# Fitting a nanobody to a META domain-containing protein

The nanobody covers a helix, with neighbouring strands and loops, on the META domain-containing protein of Brachyspira pilosicoli. This surface mixes hydrophobic side chains with polar ones and with backbone open to hydrogen bonding.

Target sequence: MNITISIDKDKIYGKSSVNEYWADCKIENDKISISMINTTRKTADVEKRNAEGEYLSILQTAYSFNITDNTLTIYTTFRDEPLIYEEIKY

Starting nanobody: EVQLVESGGGLVQPGRSLTLSCAASGFLLSFSYVGWYRQAPGKQRELVAAIGQFAALYADSVKGRFTISRDNAKNSIYLQMNSLRPEDTALYYCAAHRNTPGRYVYWGQGTQVTVSS

In silico complex, binder last:
């Protein structure tokens, strides 16, 4: 699992592949906005860097989310298919 | 007051190019997710291209032909449209997302692009 997200009330963070990322966010009920995203700058091959940039670009367009059981769903303005994350289990 | 003003539309022949411009006033595009949408007659508005902090995003139908860019000094975005086809005919809108929870978007009034012989 190379892509992760954690959401606090005013921050998000995670791994976008080889890099870590973090941003301030604003949450009102099930709505969200994500501010400028900061990342580490570890070296990766072109394929991983492109995937990382695409993921972060989509994530930055997030406008709402839903948490049901162990699933986090983030809705974005870029496309109808949401970002879907499963809670890491032991 | 927040405004987005599109320009650069027109009538062009297939295979030709156009550059659309969108100037923003009342807010800074540099920290916004901004993009171009289009709406053809009888169709829903669809995303064409968008740009934020990272990689630009494109609809599959325009990849390789269209390029979005941003000039922060002019608080403007552009859409370079190459190899235009009749199916690219649409009203093109500039849109910018607010940094506010939920789906809040500023829209321009649109600029018409018509691709015909």
């Amino acid at each position: 699992m190379n892509i992760t997200i954690s959401i606090d009330k005013d921050k998000i963070y995670g791994k976008s592949s080889v890099n870590e990322y973090w941003a301030d966010c604003k949450i009102e009920n099930d709505k969200i906005s994500i501010s400028m995203i900061n990342t580490t700058r570890k070296t990766a091959d072109v394929e991983k860097r492109n995937a990382e940039g695409e993921y972060l670009s989509i994530l930055q367009t997030a406008y709402s989310f839903n948490i049901t059981d162990n699933t986090l769903t983030i809705y974005t303005t870029f496309r109808d298919e949401p970002l879907i994350y499963e809670e890491i289990k032991y | 007051e927040v405004q987005l003003v599109e320009s650069g539309g027109g009538l062009v022949q297939p295979g030709r190019s156009l550059t659309l411009s969108c100037a923003a006033s009342g807010f800074l595009l540099s920290f916004s997710y901004v993009g171009w949408y289009r709406q053809a007659p009888g169709k829903q508005r669809e995303l064409v291209a968008a740009i934020g902090q990272f990689a630009a995003l494109y609809a599959d139908s325009v990849k390789g032909r269209f390029t979005i860019s941003r000039d922060n000094a002019k608080n403007s975005i552009y859409l370079q449209m190459n190899s235009l086809r009749p199916e690219d005919t649409a009203l093109y809108y500039c849109a910018a997302h607010r940094n506010t929870p939920g789906r809040y978007v500023y829209w321009g009034q649109g600029t018409q692009v018509t691709v015909s012989s």

Every structure and binding effect described here is computed, not measured. Each candidate mutates the working design, the best nanobody so far, and is compared with it. Residues belong to the nanobody unless marked as the target's.

## Candidate 1

Problem: What do F54->Y in CDR2 and R103->A in CDR3 do?

Solution: Predicted affinity falls sharply, and no reliable pose emerges. F54 lies against target I37, G53, L56 and S57, a largely nonpolar patch that may not suit a hydroxyl. Alanine also cannot make R103's hydrogen bond to target Y63.

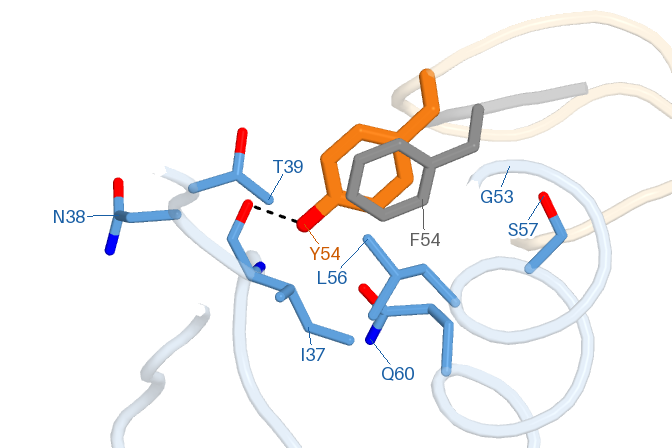
F54->Y, old side chain gray and new orange, with target I37, G53, L56 and S57 in blue. Here and below, any dashes link polar atoms that lie close in one sampled model; some don't hold up in repeat predictions, and the text doesn't count them.

## Candidate 2

Problem: How does A55->D in CDR2 fare with N99->H and P101->Y in CDR3?

Solution: The set is predicted to be very damaging, with no dependable pose. Originally, A55's backbone hydrogen-bonds to target S57, N99 bonds to target S33, and P101 rests on target K26, E28, K31 and I32. Larger replacements may crowd these sites.

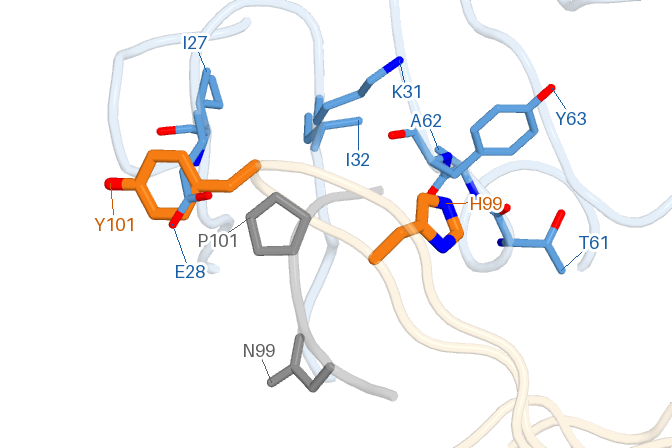
P101->Y and N99->H overlaid on the earlier pose, near target E28, K31 and I32.

## Candidate 3

Problem: What about A55->S, P101->S and R103->L?

Solution: Computed binding goes far down, leaving the placement uncertain. Serine lacks proline's rigid ring, and leucine cannot reproduce arginine's hydrogen bond to target Y63, but the mutations' effects cannot be separated.

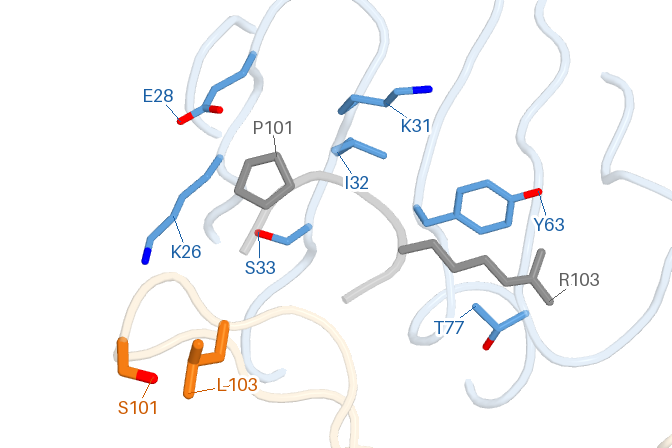
P101->S and R103->L overlaid on the earlier pose, near target K26, E28 and Y63.

## Candidate 4

Problem: What follows from Q53->I and F54->S in CDR2, plus H97->S in CDR3?

Solution: A much weaker binder is expected, without a trustworthy pose. Possible causes are the loss of Q53's amide near target I37 and Q60, F54's aromatic packing, and H97's hydrogen bond to target T77.

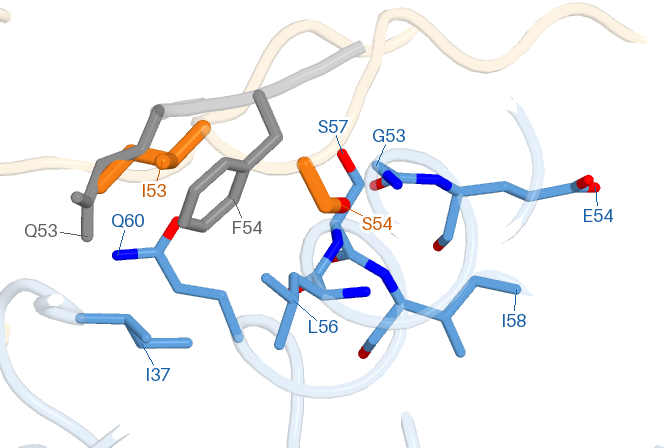
Q53->I and F54->S overlaid on the earlier pose, near target I37, L56 and Q60.

## Candidate 5

Problem: What does Q53->Y do alone?

Solution: Predicted affinity falls steeply, and no convincing complex forms. Glutamine touches target M36 and hydrogen-bonds to target Q60 and the backbone of target I37. A bulky ring probably cannot match that geometry.

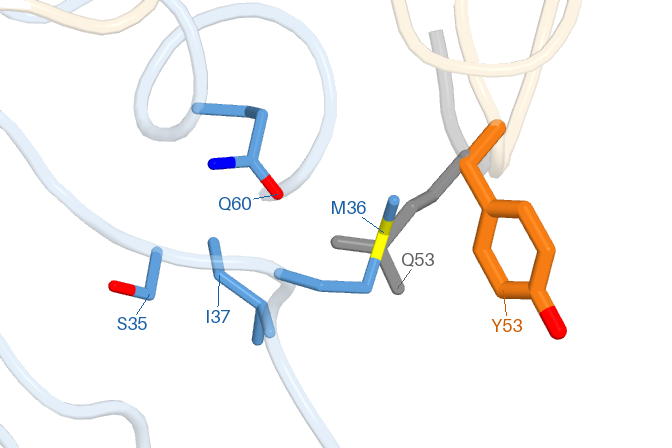
Q53->Y beside target M36, I37 and Q60.

## Candidate 6

Problem: How do Y33->S in CDR1 and Y104->K in CDR3 fare?

Solution: The pair is predicted to be advantageous and enters the working design. Y33 leaned on target T61, whereas the smaller serine hydrogen-bonds to target Q60 and touches target F78. Y104 had no stable contact, but K104 lies against target Y63 and bonds through its backbone to target T77.

Elsewhere, new hydrogen bonds link framework Y37 to target T77, F54 to target S57, and N99 to target I34. Q53 loses a bond to target Q60, and F54 and L57 lose packing against target S57. The interface appears to resettle, and neither mutation can take sole credit.

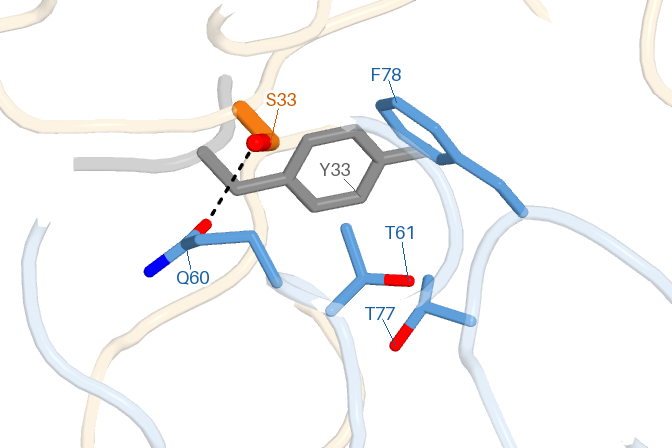
Y33->S among target Q60, T61, T77 and F78.

## Candidate 7

Problem: What happens with V34->Y in CDR1?

Solution: Computed binding drops sharply, with no reliable pose. Valine only grazes target F78, so the large tyrosine may instead disturb the nanobody's own packing.

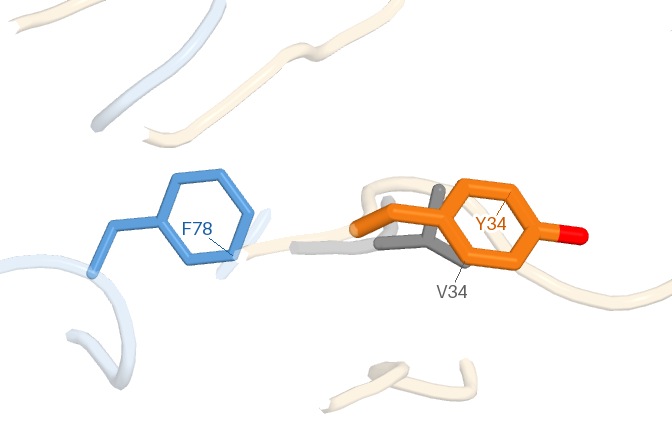
V34->Y near target F78.

## Candidate 8

Problem: What happens with F31->I in CDR1?

Solution: Predicted affinity rises, and the mutation is kept. Neither hydrophobic side chain touches the target consistently, so contacts do not explain the gain.

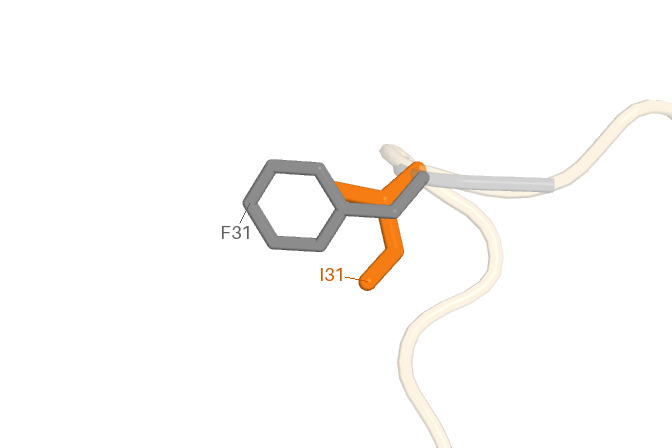
F31->I, with no target residue close enough to draw.

## Candidate 9

Problem: What do S33->R in CDR1 and V105->I in CDR3 do?

Solution: They are predicted to be highly damaging. Arginine bonds to the backbone of target Q60 and reaches target T61, but gives up target F78, while H97 loses its bond to target T77. Position 105 skims target T77 either way. Arginine's length may be unsuitable here.

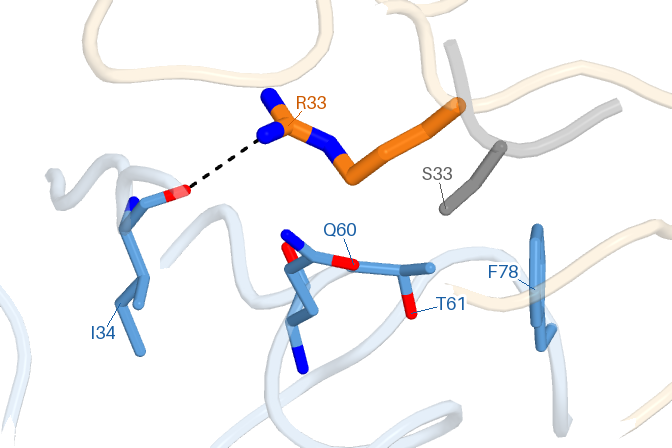
S33->R among target Q60, T61 and F78.

## Candidate 10

Problem: How does G52->Q in CDR2 fare?

Solution: This is expected to be a far weaker binder, and its placement is unresolved. Glycine sits just within reach of target S57 and F78, perhaps with little room for a side chain.

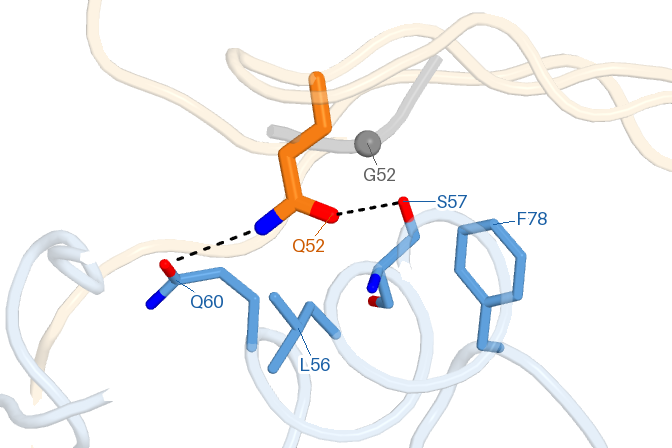
G52->Q near target S57, Q60 and F78.

## Candidate 11

Problem: What about A55->M and L57->I, both in CDR2?

Solution: Computed binding goes down. Methionine preserves alanine's contacts with target G53, E54 and S57. Isoleucine keeps target F78 but loses leucine's contacts with target E54 and I58, suggesting that its branching fits less well.

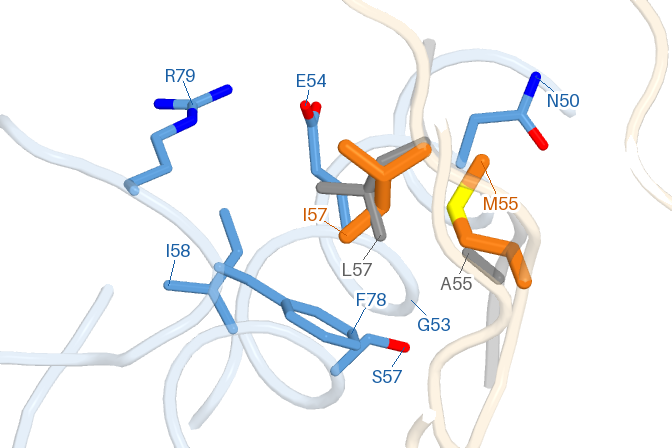
A55->M and L57->I beside target E54, S57, I58 and F78.

## Candidate 12

Problem: What does L29->V in CDR1 do?

Solution: Predicted affinity falls. Neither leucine nor the shorter valine holds a target contact, so the interface offers no explanation.

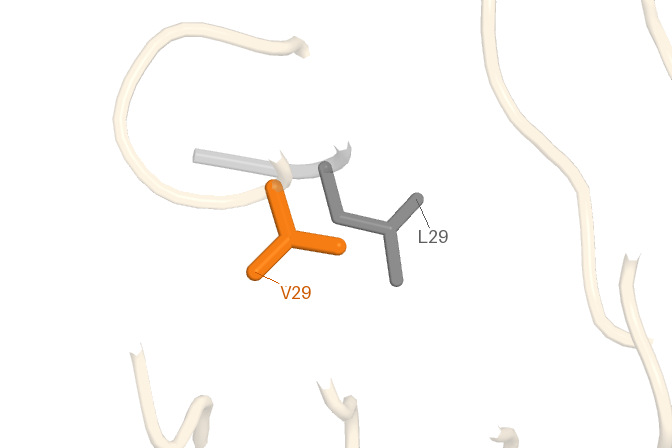
L29->V, with no target residue near enough to show.

## Candidate 13

Problem: What follows from S33->Y with G52->P?

Solution: The pair is predicted to be severely damaging. Tyrosine trades target Q60 and F78 for target T61 and T77, and proline presses against target S57 and Q60. Some contacts form elsewhere, but Y37 loses its bond to target T77, A50 leaves target F78, and A55 leaves target G53. The added bulk may shift the fit.

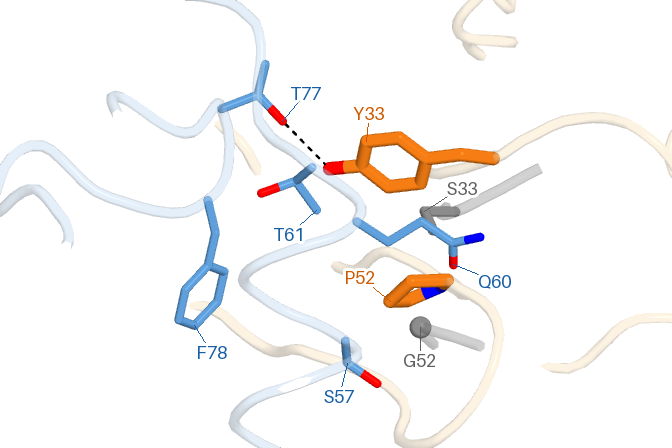
S33->Y and G52->P among target S57, Q60, T61 and T77.

## Candidate 14

Problem: What does R103->A do alone?

Solution: Computed binding goes down greatly. Arginine lies against target Y63, while alanine merely brushes target Y63 and T77. The lost packing may matter in this sequence context.

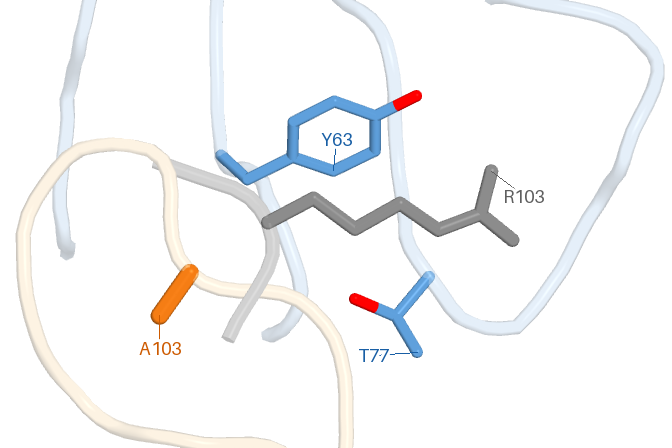
R103->A near target Y63 and T77.

## Candidate 15

Problem: How does P101->Y fare alone?

Solution: A much weaker binder is expected, with no credible pose. Proline nestles against target K26, E28, K31, I32 and S33. Tyrosine probably overfills this site or loosens the loop.

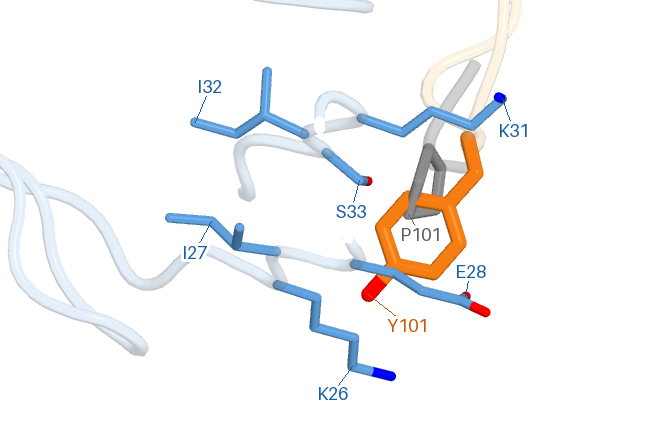
P101->Y beside target K26, E28, K31, I32 and S33.

## Candidate 16

Problem: What happens with A55->T?

Solution: Predicted affinity falls heavily. Threonine keeps the backbone bond to target S57 but loses contact with target E54. L57 gains packing against target S57, while F54 loses its bond to that residue. Branching close to the backbone may distort CDR2.

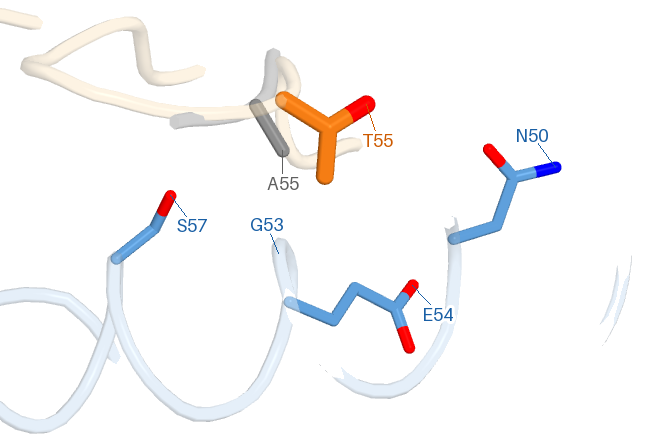
A55->T beside target G53, E54 and S57.

## Candidate 17

Problem: What about T100->I with R103->A, both in CDR3?

Solution: The pair is predicted to be damaging. Position 100 only skims target I32 and S33 with either side chain, and alanine again gives up most of the contact with target Y63.

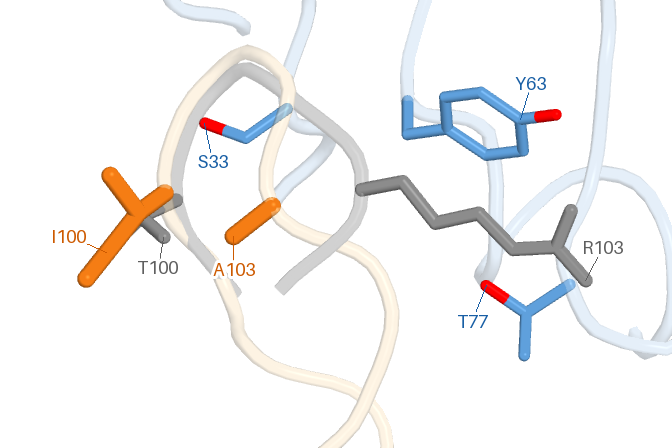
T100->I and R103->A near target S33, Y63 and T77.

## Candidate 18

Problem: What does S33->F do?

Solution: Computed binding drops steeply, and the pose becomes uncertain. Phenylalanine lacks the hydroxyl for bonding to target Q60, and its ring may crowd the site.

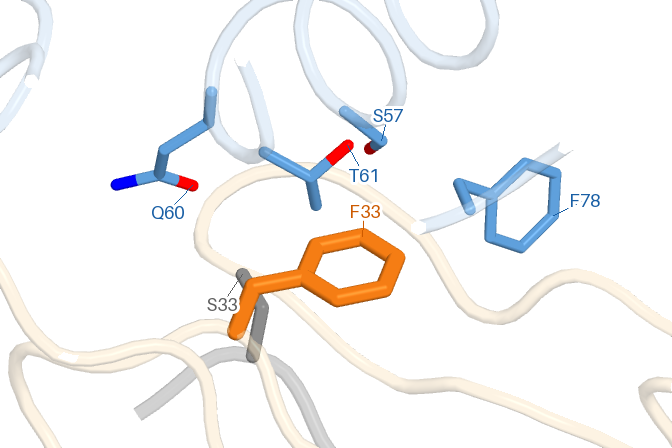
S33->F among target Q60, T61 and F78.

## Candidate 19

Problem: How do L29->V, A56->I and R103->A, one in each CDR, fare together?

Solution: This is expected to be a stronger binder and becomes the working design. Positions 29 and 56 have no lasting target contact before or after, and A103 only grazes target Y63, so contacts do not explain the gain. L29->V and R103->A are each predicted to be damaging alone. A56->I may compensate by reshaping CDR2, but it is never tested separately.

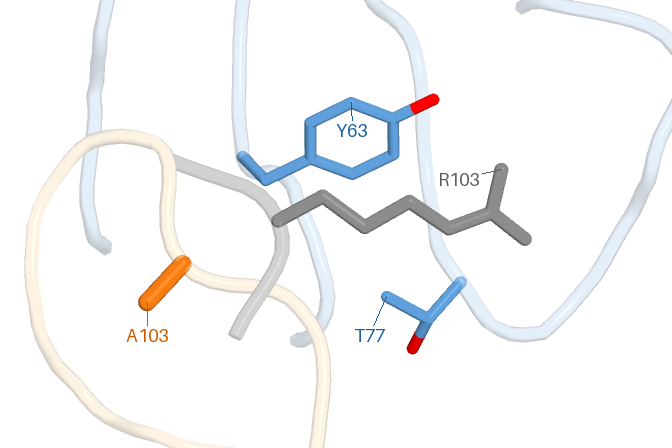
R103->A beside target Y63 and T77.

## What the predictions favor

Candidate 19 is the best design overall, with predicted binding far above the start and a confidently modelled interface. It carries L29->V, F31->I, Y33->S, A56->I, R103->A and Y104->K.

Final sequence: EVQLVESGGGLVQPGRSLTLSCAASGFLVSISSVGWYRQAPGKQRELVAAIGQFAILYADSVKGRFTISRDNAKNSIYLQMNSLRPEDTALYYCAAHRNTPGAKVYWGQGTQVTVSS

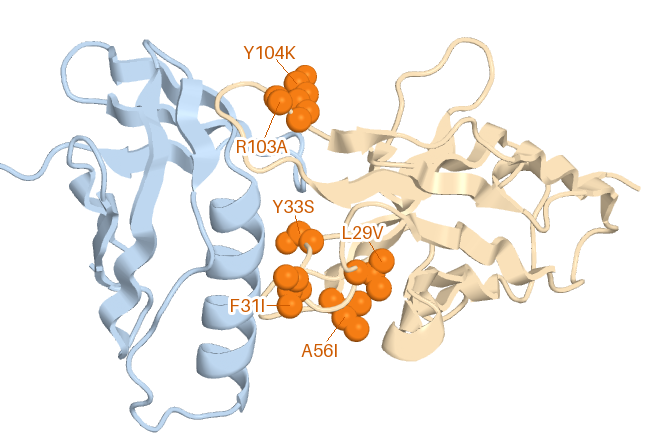
The final complex, target pale blue and nanobody pale orange, with side chains that differ from the start as orange spheres.

In CDR2, the predictions favor an amide at 53 to bond with the backbone of target I37, and a nonpolar ring at 54 against target I37, T39, G53 and L56. Small A55 fits against the target helix, where the backbones of 54 and 55 bond to target S57. Hydrophobic L47, A50 and L57 gather around target F78. So does the small, polar S33, which also bonds to target Q60, while Y37 bonds to the backbone of target T77.

In CDR3, they favor compact P101 against the target strands, with G102 pairing backbone to backbone with target Y63. H97 rests on target T61, the long K104 spans target Y63 and T77, and V105 also meets target T77.

The predictions argue against bulk at 33, 34, 52 and 101, tyrosine at 53, and threonine at 55. Position 103 and residues outside the interface are best judged in context, since a mutation predicted to be damaging alone can belong to an advantageous combination.